Researcher: The target is immunity protein Imm1 from Pseudonocardiaceae.

Target sequence: MALTAIYDLATGRSPVEVRTRAELDELVERVRALHVGSPVVVEFSVTGEEWSYPILYAGIGRERGFVQEHGHPVRATLGDPRAKGEVVYALATHATSVPADQEVPLEAVREILAAYLAGGGVIPPDHPRMQLVAASKDL

Starting minibinder sequence: MTKEEFKEKLEKSGYSSYMTEENIEIMADIIYEVLVIEKAKTIEEAKKLFEKKAKKRFDFLQLRLAKKVFYAFMRKYFS

Computed backbone of the complex, before any changes:
């Protein structure tokens, strides 16, 4: 099982495959070093499952980051509930804003990504750092 | 079914929560082309048509999300 990772125009055209924890750690450090005004977001999905949810977005800053799992339901990292406002990240060629209360220490992001890889593209449903996000309207 | 009806279904579905209004309009256009004009009979046929039509309309990150939104929609449509 492999993950596909995209974080800039070049990797959008030729996505990075991640199969092992060592490859994941190396990718995180490479992205962490790319800070150009804003920390960078990596999009992950299971290689070969391009049509199915979930998509995972991981923000990789110097000290802090976030994880959002876009599926049914949507989950995101639980940071400091007292944090107000939004933080800007770079998603390829776009700026995107993330609620400040979703930011966690980067080590938490690394641990969540490791669990995602080990779980075959699934974060455990009871993961203590992930919470449901009230994002979707009723159908 | 009209384009506007597809757009409304997309907006209410929750699948499109990270898509802009502009991208939702594009999705509705493509869904109409695939289902009403081209009359796709299966999900696999619909996926092939979507890829051809969407490559010119979305950038690479938007296209990856759009594929997942499209497939979720098609699963409901063909169920």
């Amino acid at each position: 099982m492999a993950l596909t990772a995209i974080y800039d125009l070049a990797t959008g055209r030729s996505p990075v495959e991640v199969r092992t924890r060592a490859e994941l750690d190396e990718l995180v450090e490479r992205v962490r070093a790319l800070h150009v005004g804003s920390p960078v977001v990596v999009e992950f999905s299971v290689t070969g499952e391009e049509w199915s949810y979930p998509i995972l977005y991981a923000g990789i800053g110097r000290e802090r980051g976030f994880v959002q799992e876009h599926g049914h339901p949507v989950r995101a990292t639980l940071g400091d509930p007292r944090a107000k406002g939004e933080v800007v990240y770079a998603l390829a060629t776009h700026a995107t804003s993330v609620p400040a209360d979703q930011e966690v220490p980067l080590e938490a992001v690394r641990e969540i990504l490791a669990a995602y890889l080990a779980g075959g593209g699934v974060i455990p449903p009871d993961h203590p750092r992930m919470q449901l996000v009230a994002a979707s309207k009723d159908l | 079914m009209t384009k506007e009806e597809f757009k409304e279904k997309l907006e209410k579905s929750g699948y499109s929560s990270y898509m802009t209004e502009e991208n939702i309009e594009i999705m509705a256009d493509i869904i109409y082309e695939v289902l009403v004009i081209e009359k796709a009979k299966t999900i696999e046929e619909a996926k092939k048509l979507f890829e051809k039509k969407a490559k010119k309309r979305f950038d690479f990150l938007q296209l990856r999300l759009a594929k997942k939104v499209f497939y979720a929609f098609m699963r409901k449509y063909f169920s």

Modeller: All structures and binding effects here are computed, not measured.

Researcher: Binder Leu61, in helix 4, rests against target Ile6, Leu91 and Ala92. Does p.Leu61Phe weaken binding?

Modeller: No, predicted binding looks unaffected, so leucine stays. The ring also reaches target Tyr7 and Asp8, but contacts lost at binder Leu65 and Lys68 may offset that.

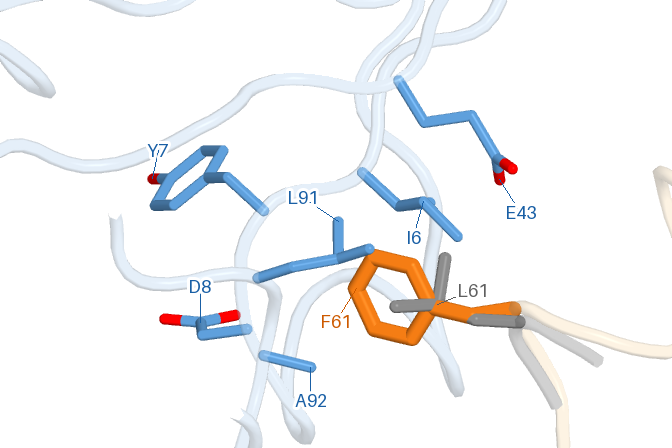
Binder p.Leu61Phe, old side chain gray and new orange, with target residues including Ile6, Tyr7 and Leu91 in blue. The close-ups each come from a single predicted structure, whose polar contacts are dashed; the text counts only contacts that most of the models share.

Researcher: Binder loop residue Tyr18 hydrogen-bonds to target Gln68 and touches His70. Should the p.Tyr18Asn mutant bind worse than the start?

Modeller: No, it is predicted to bind better and becomes the working design. Asparagine hydrogen-bonds to target His70, and its backbone pairs with target Asp138 and Leu139. Binder Met19 and Thr20 also gain contacts nearby, so the smaller residue probably lets the loop settle against the target's C-terminal tail.

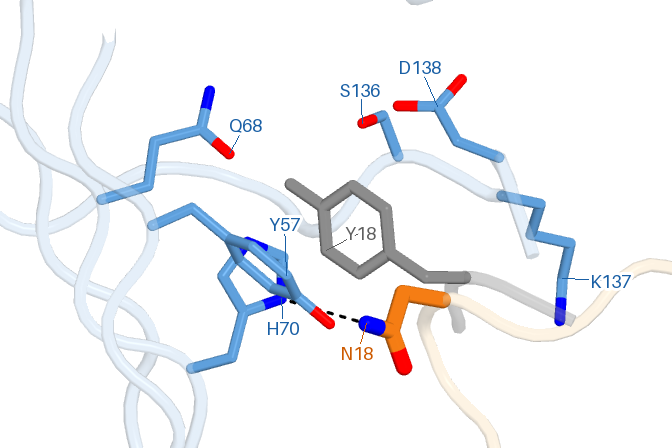
Binder p.Tyr18Asn with target Gln68, His70 and Asp138.

Researcher: In helix 4, binder Arg64 forms a salt bridge with target Glu43, hydrogen-bonds to Ser45 and touches Ile6. What does p.Arg64Lys do to complex formation?

Modeller: It is predicted to be strongly disfavoured. The mutant cannot be placed reliably, so its contacts are uncertain. Lysine keeps the charge, suggesting that arginine's reach and branched hydrogen-bonding group matter.

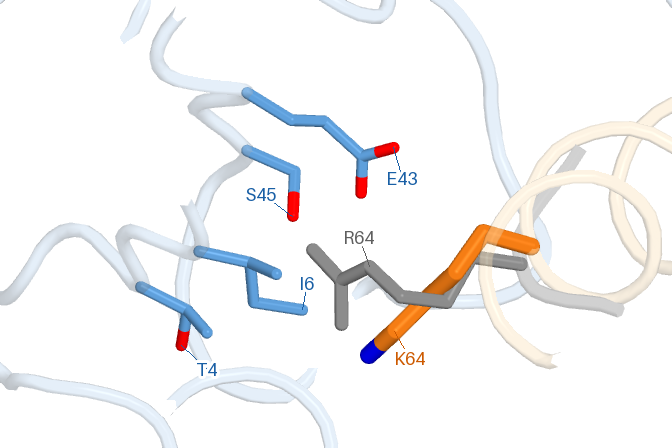
Binder p.Arg64Lys with target Ile6, Glu43 and Ser45.

Researcher: Binder Lys47, in helix 3, lies against target Trp51. Does p.Lys47Gln weaken binding?

Modeller: Yes, in the prediction it does. Glutamine still touches the ring, while binder Leu61 and Lys67 lose contacts. A positive charge may better suit this aromatic patch beside target Glu50.

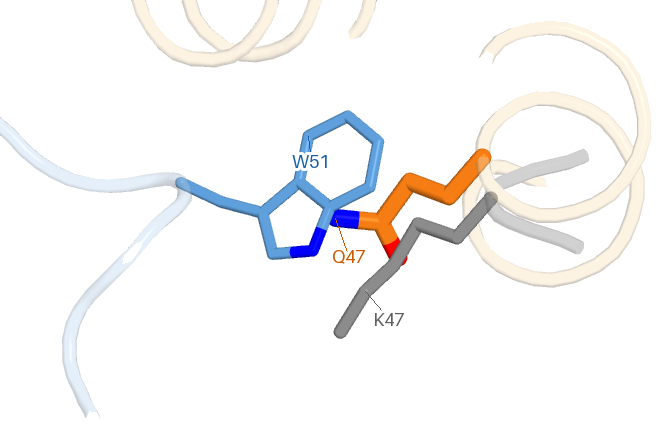
Binder p.Lys47Gln with target Trp51.

Researcher: Binder loop residue Thr20 meets target Leu139 through packing and a backbone hydrogen bond. Should p.Thr20Ser bind worse than the working design?

Modeller: Yes, it is expected to. The backbone bond survives, but both this residue and binder Leu61 stop packing against that leucine. Threonine's methyl group probably helps seat the tail.

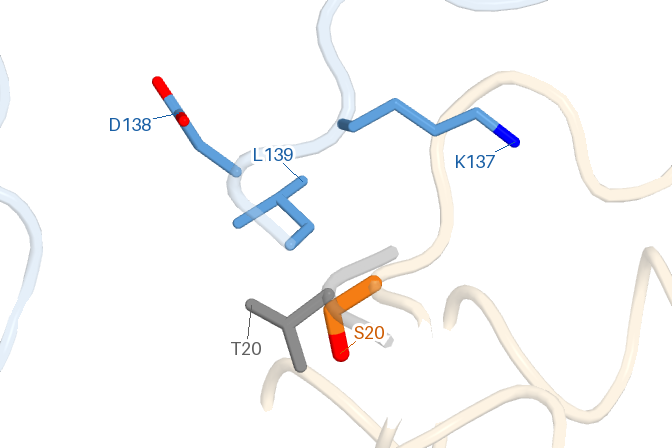
Binder p.Thr20Ser with target Lys137, Asp138 and Leu139.

Researcher: Ser79, at the binder's C-terminus, has no lasting target contact. What is the prediction for p.Ser79Ala?

Modeller: Complex formation is predicted to be essentially unaffected. Alanine makes no stable contact either, as befits a position outside the interface. Serine stays.

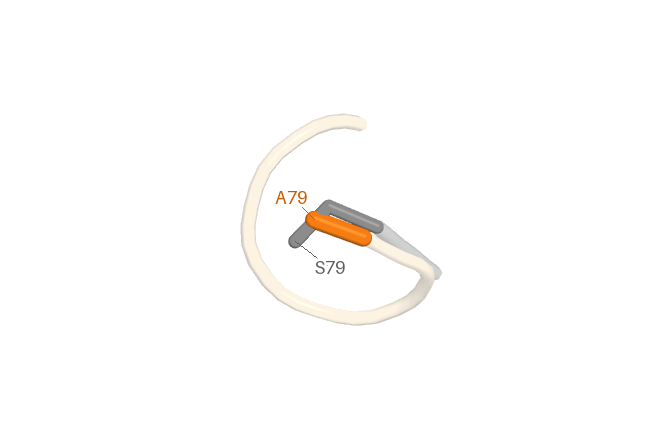
Binder p.Ser79Ala, with no target residue close enough to draw.

Researcher: Binder loop residue Ser17 only grazes target Val74 and Ala135 through Lys137. Does p.Ser17Phe weaken binding?

Modeller: Yes, modelled binding weakens. The ring reaches target His70 and Val74, but binder Asn18, Met19 and Thr20 each lose a contact with the tail. Its bulk seems to disturb the loop's fit.

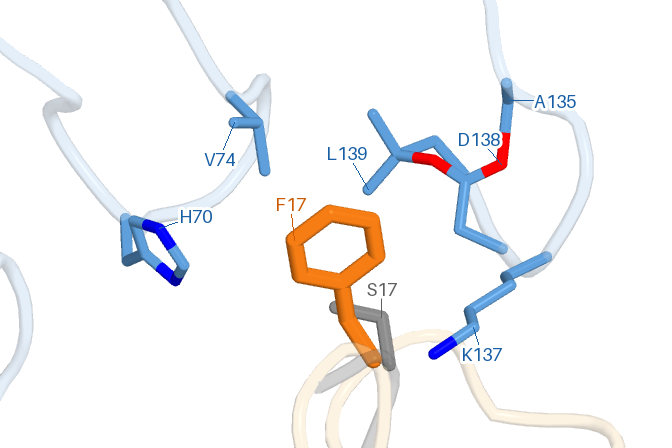
Binder p.Ser17Phe with target His70, Val74 and Lys137.

Researcher: In the same loop, binder Tyr15 has a backbone hydrogen bond to target Tyr53 and leans on His72. Should p.Tyr15Leu bind worse?

Modeller: Yes, it is predicted to be worse than the working design. Leucine keeps both interactions, so local contacts do not explain this. Elsewhere, binder Leu61 changes partners and binder Lys67 loses packing against target Glu50.

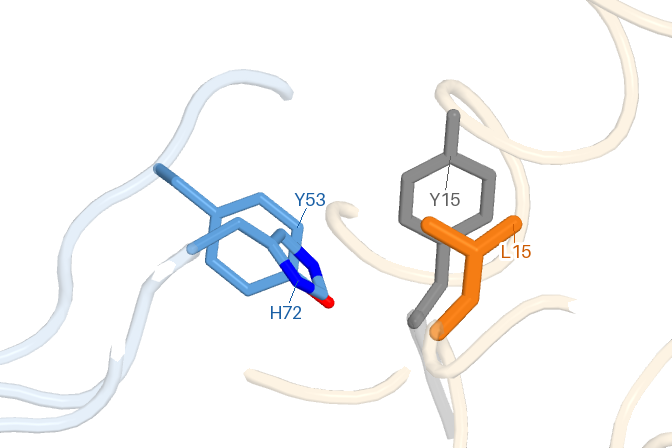
Binder p.Tyr15Leu with target Tyr53 and His72.

Researcher: Binder Tyr71, in helix 4, sits against target Trp51. How does p.Tyr71Gly affect complex formation?

Modeller: It is predicted to be strongly favoured, and this mutant becomes the working design. Glycine hardly meets the tryptophan, and binder Lys68 loses some contacts, but binder Arg75 now hydrogen-bonds to the backbone of target Trp51. Glycine usually costs helix stability, so relief of crowding may outweigh that cost here.

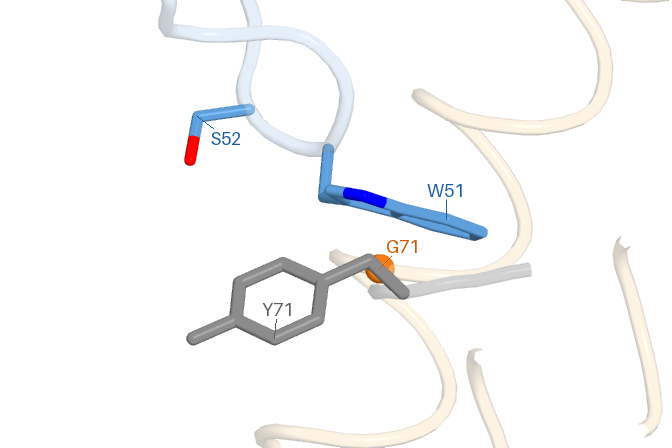
Binder p.Tyr71Gly with target Trp51 and Ser52.

Researcher: Binder Asn23, in helix 2, touches target Leu139 and hydrogen-bonds to its backbone. Does p.Asn23Glu weaken binding?

Modeller: Yes, predicted binding falls sharply. Glutamate finds no stable partner, and binder Asn18 loses its backbone pairing with the tail. The new side chain cannot donate a hydrogen bond as the amide can, and the target's acidic chain end may repel it.

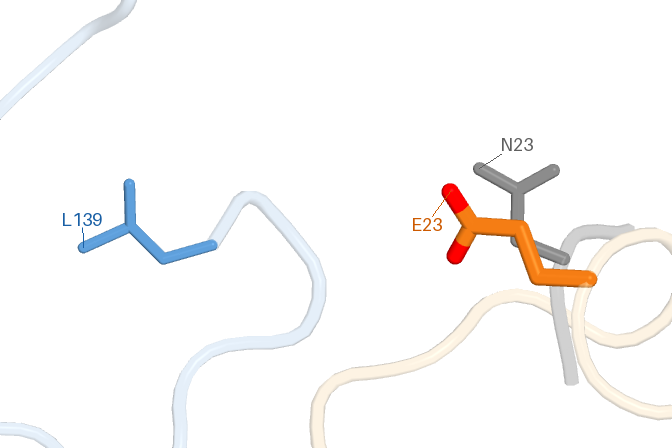
Binder p.Asn23Glu with target Leu139.

Researcher: Binder Ser17 still just brushes target Val74 and the tail. Should p.Ser17Met bind worse than the working design?

Modeller: Yes, weaker binding is expected. Methionine reaches target Gly71, Val74 and Ala135, while binder Asn23, Asp59 and Leu61 lose contacts. As with phenylalanine, a larger residue seems to gain local packing at the expense of the wider fit.

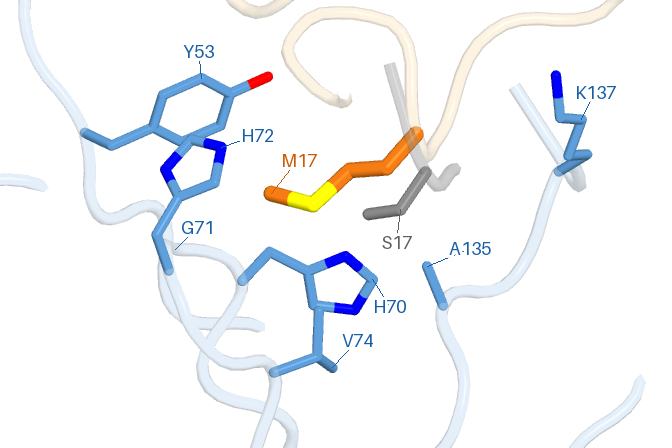
Binder p.Ser17Met with target Gly71, Val74 and Ala135.

Researcher: Binder Leu61 now touches target Glu43, Leu91, His94 and Leu139. What does p.Leu61Phe do in this background?

Modeller: Complex formation is predicted to be favoured, and the substitution joins the working design. The ring contacts target Ile6, Tyr7, Asp8, Glu43, Leu91 and Ala92. Binder Arg64 gains hydrogen bonds to target Thr4, and binder Phe60 trades target Leu9 for Arg13. The same substitution is neutral in the starting design, so p.Tyr18Asn + p.Tyr71Gly may position the binder to use the ring, though their shares cannot be separated.

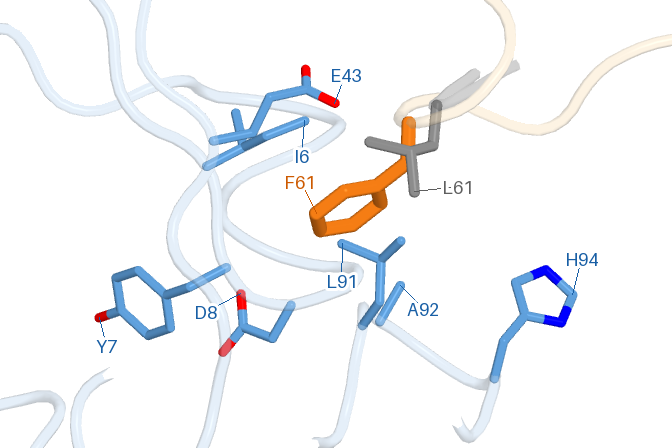
Binder p.Leu61Phe with target Ile6, Tyr7, Glu43 and Leu91.

Researcher: Binder Lys68, in helix 4, hydrogen-bonds to the backbone of target Glu49 and Ser52, and lies against Glu50, Ser52, Tyr53 and Ile55. Does p.Lys68Arg weaken binding?

Modeller: Yes, according to the prediction. Arginine adds hydrogen bonds to target Ser45 and the Glu50 backbone, but binder Phe60, Phe61 and Arg64 each lose a contact. Accommodating the larger group may shift the helix.

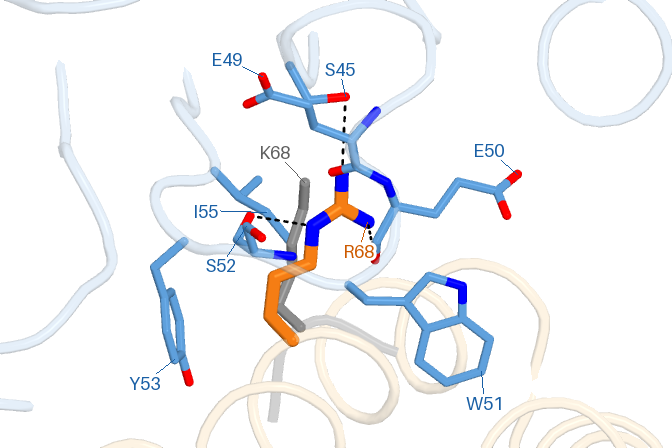
Binder p.Lys68Arg with target Ser45, Glu49, Glu50 and Ser52.

Researcher: Next door, binder Lys67 touches target Glu50 and Trp51, forming a salt bridge with the glutamate. Should p.Lys67Arg bind worse?

Modeller: Yes, it is computed to bind worse than the working design. Arginine touches both residues but lacks the salt bridge, and binder Asp59 loses its bond to target His94. Lysine's geometry probably places the charge better.

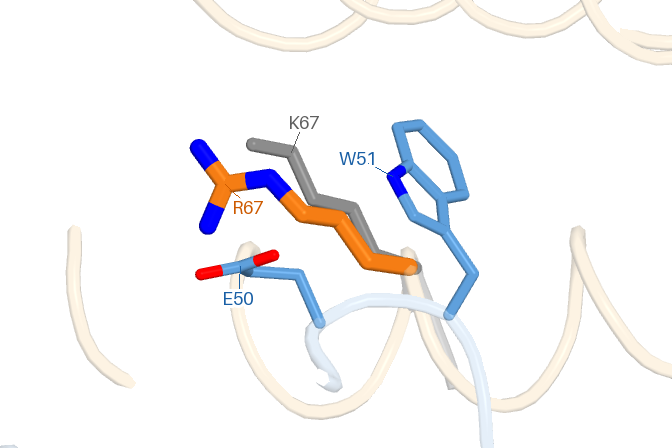
Binder p.Lys67Arg with target Glu50 and Trp51.

Researcher: Binder loop residue Ser16 makes only glancing contact with target Lys137. What is the prediction for p.Ser16Gln?

Modeller: Complex formation is predicted to be disfavoured. Glutamine's contact is just as marginal. Binder Thr20 gains a backbone bond to target Lys137, while binder Asn18 loses one to target Asp138, so the loop may pair less well with the tail.

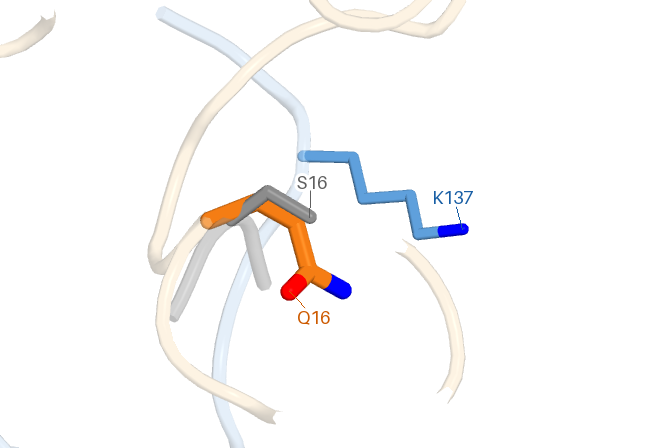
Binder p.Ser16Gln with target Lys137.

Researcher: Returning to binder Lys47, which rests on target Trp51, does p.Lys47Val weaken binding?

Modeller: Yes, the predicted loss is large. Valine still meets the ring, but binder Asn18, Thr20 and Asp59 lose contacts. Like glutamine it removes the charge, and its short, beta-branched shape, poorly suited to helices, may add to the cost.

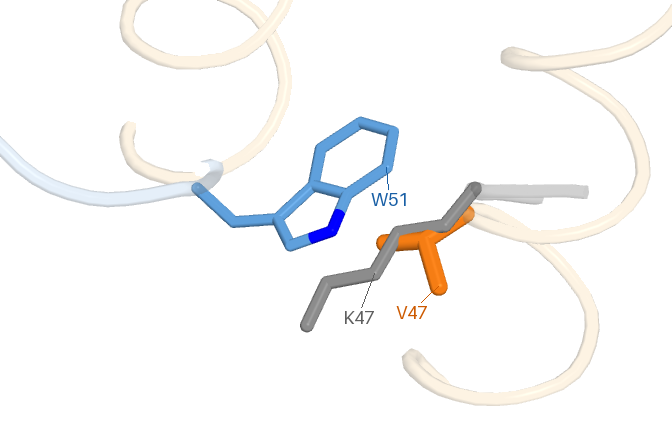
Binder p.Lys47Val with target Trp51.

Researcher: Binder Lys67 has its salt bridge to target Glu50 and its contact with Trp51. Should p.Lys67Val bind worse than the working design?

Modeller: Yes, far worse in the prediction. Valine touches both residues but cannot form the bridge, and binder Asn18, Thr20 and Asn23 lose tail contacts. Both replacements here lose the bridge, and valine may fare worse because it also gives up charge and length.

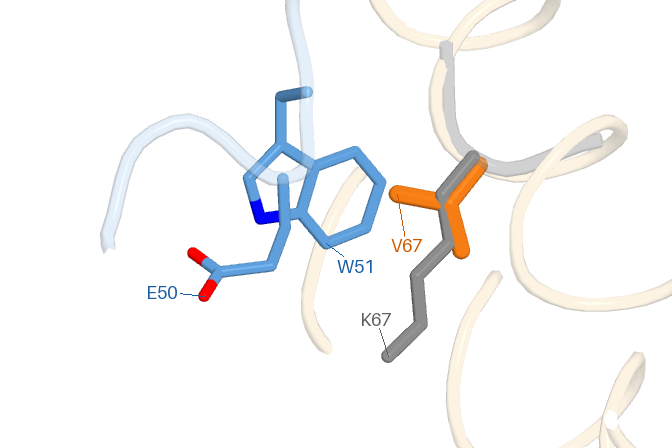
Binder p.Lys67Val with target Glu50 and Trp51.

Researcher: Which design ranks best overall?

Modeller: The one carrying p.Tyr18Asn + p.Leu61Phe + p.Tyr71Gly. It is predicted to bind far better than the start, and its interface is modelled with confidence.

Its sequence: MTKEEFKEKLEKSGYSSNMTEENIEIMADIIYEVLVIEKAKTIEEAKKLFEKKAKKRFDFFQLRLAKKVFGAFMRKYFS

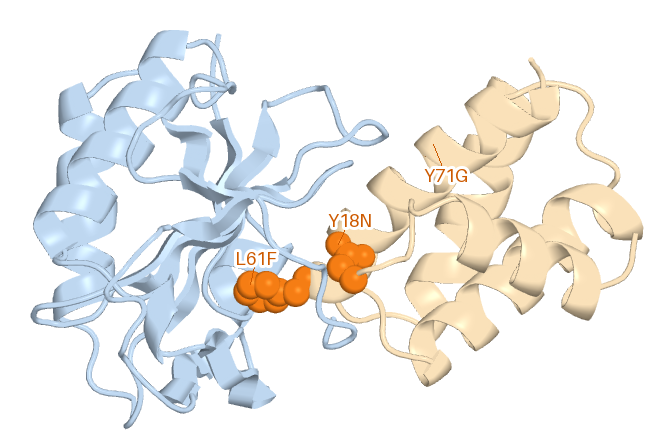
The final complex, target pale blue and binder pale orange, with the side chains that differ from the start as orange spheres.

Researcher: What does this target want from a binder?

Modeller: The predictions favour an interface carried largely by helix 4. Binder Arg64 pairs with target Glu43 and Ser45, and binder Phe61 covers the patch around target Ile6 and Leu91, a benefit seen with the other retained substitutions present. Around target Glu50 and Trp51, they favour lysines at binder positions 47, 67 and 68, and glycine over tyrosine at 71.

A second grip holds the target's tail through binder Asn18, Thr20 and Asn23. Nearby on the binder, the predictions prefer tyrosine to leucine at 15 and small serines at 16 and 17.

They argue against enlarging those serines, placing an acid at 23, removing the charge at 47 or 67, or exchanging lysine and arginine at 64, 67 or 68. An added contact needs weighing against what the rest of the interface loses.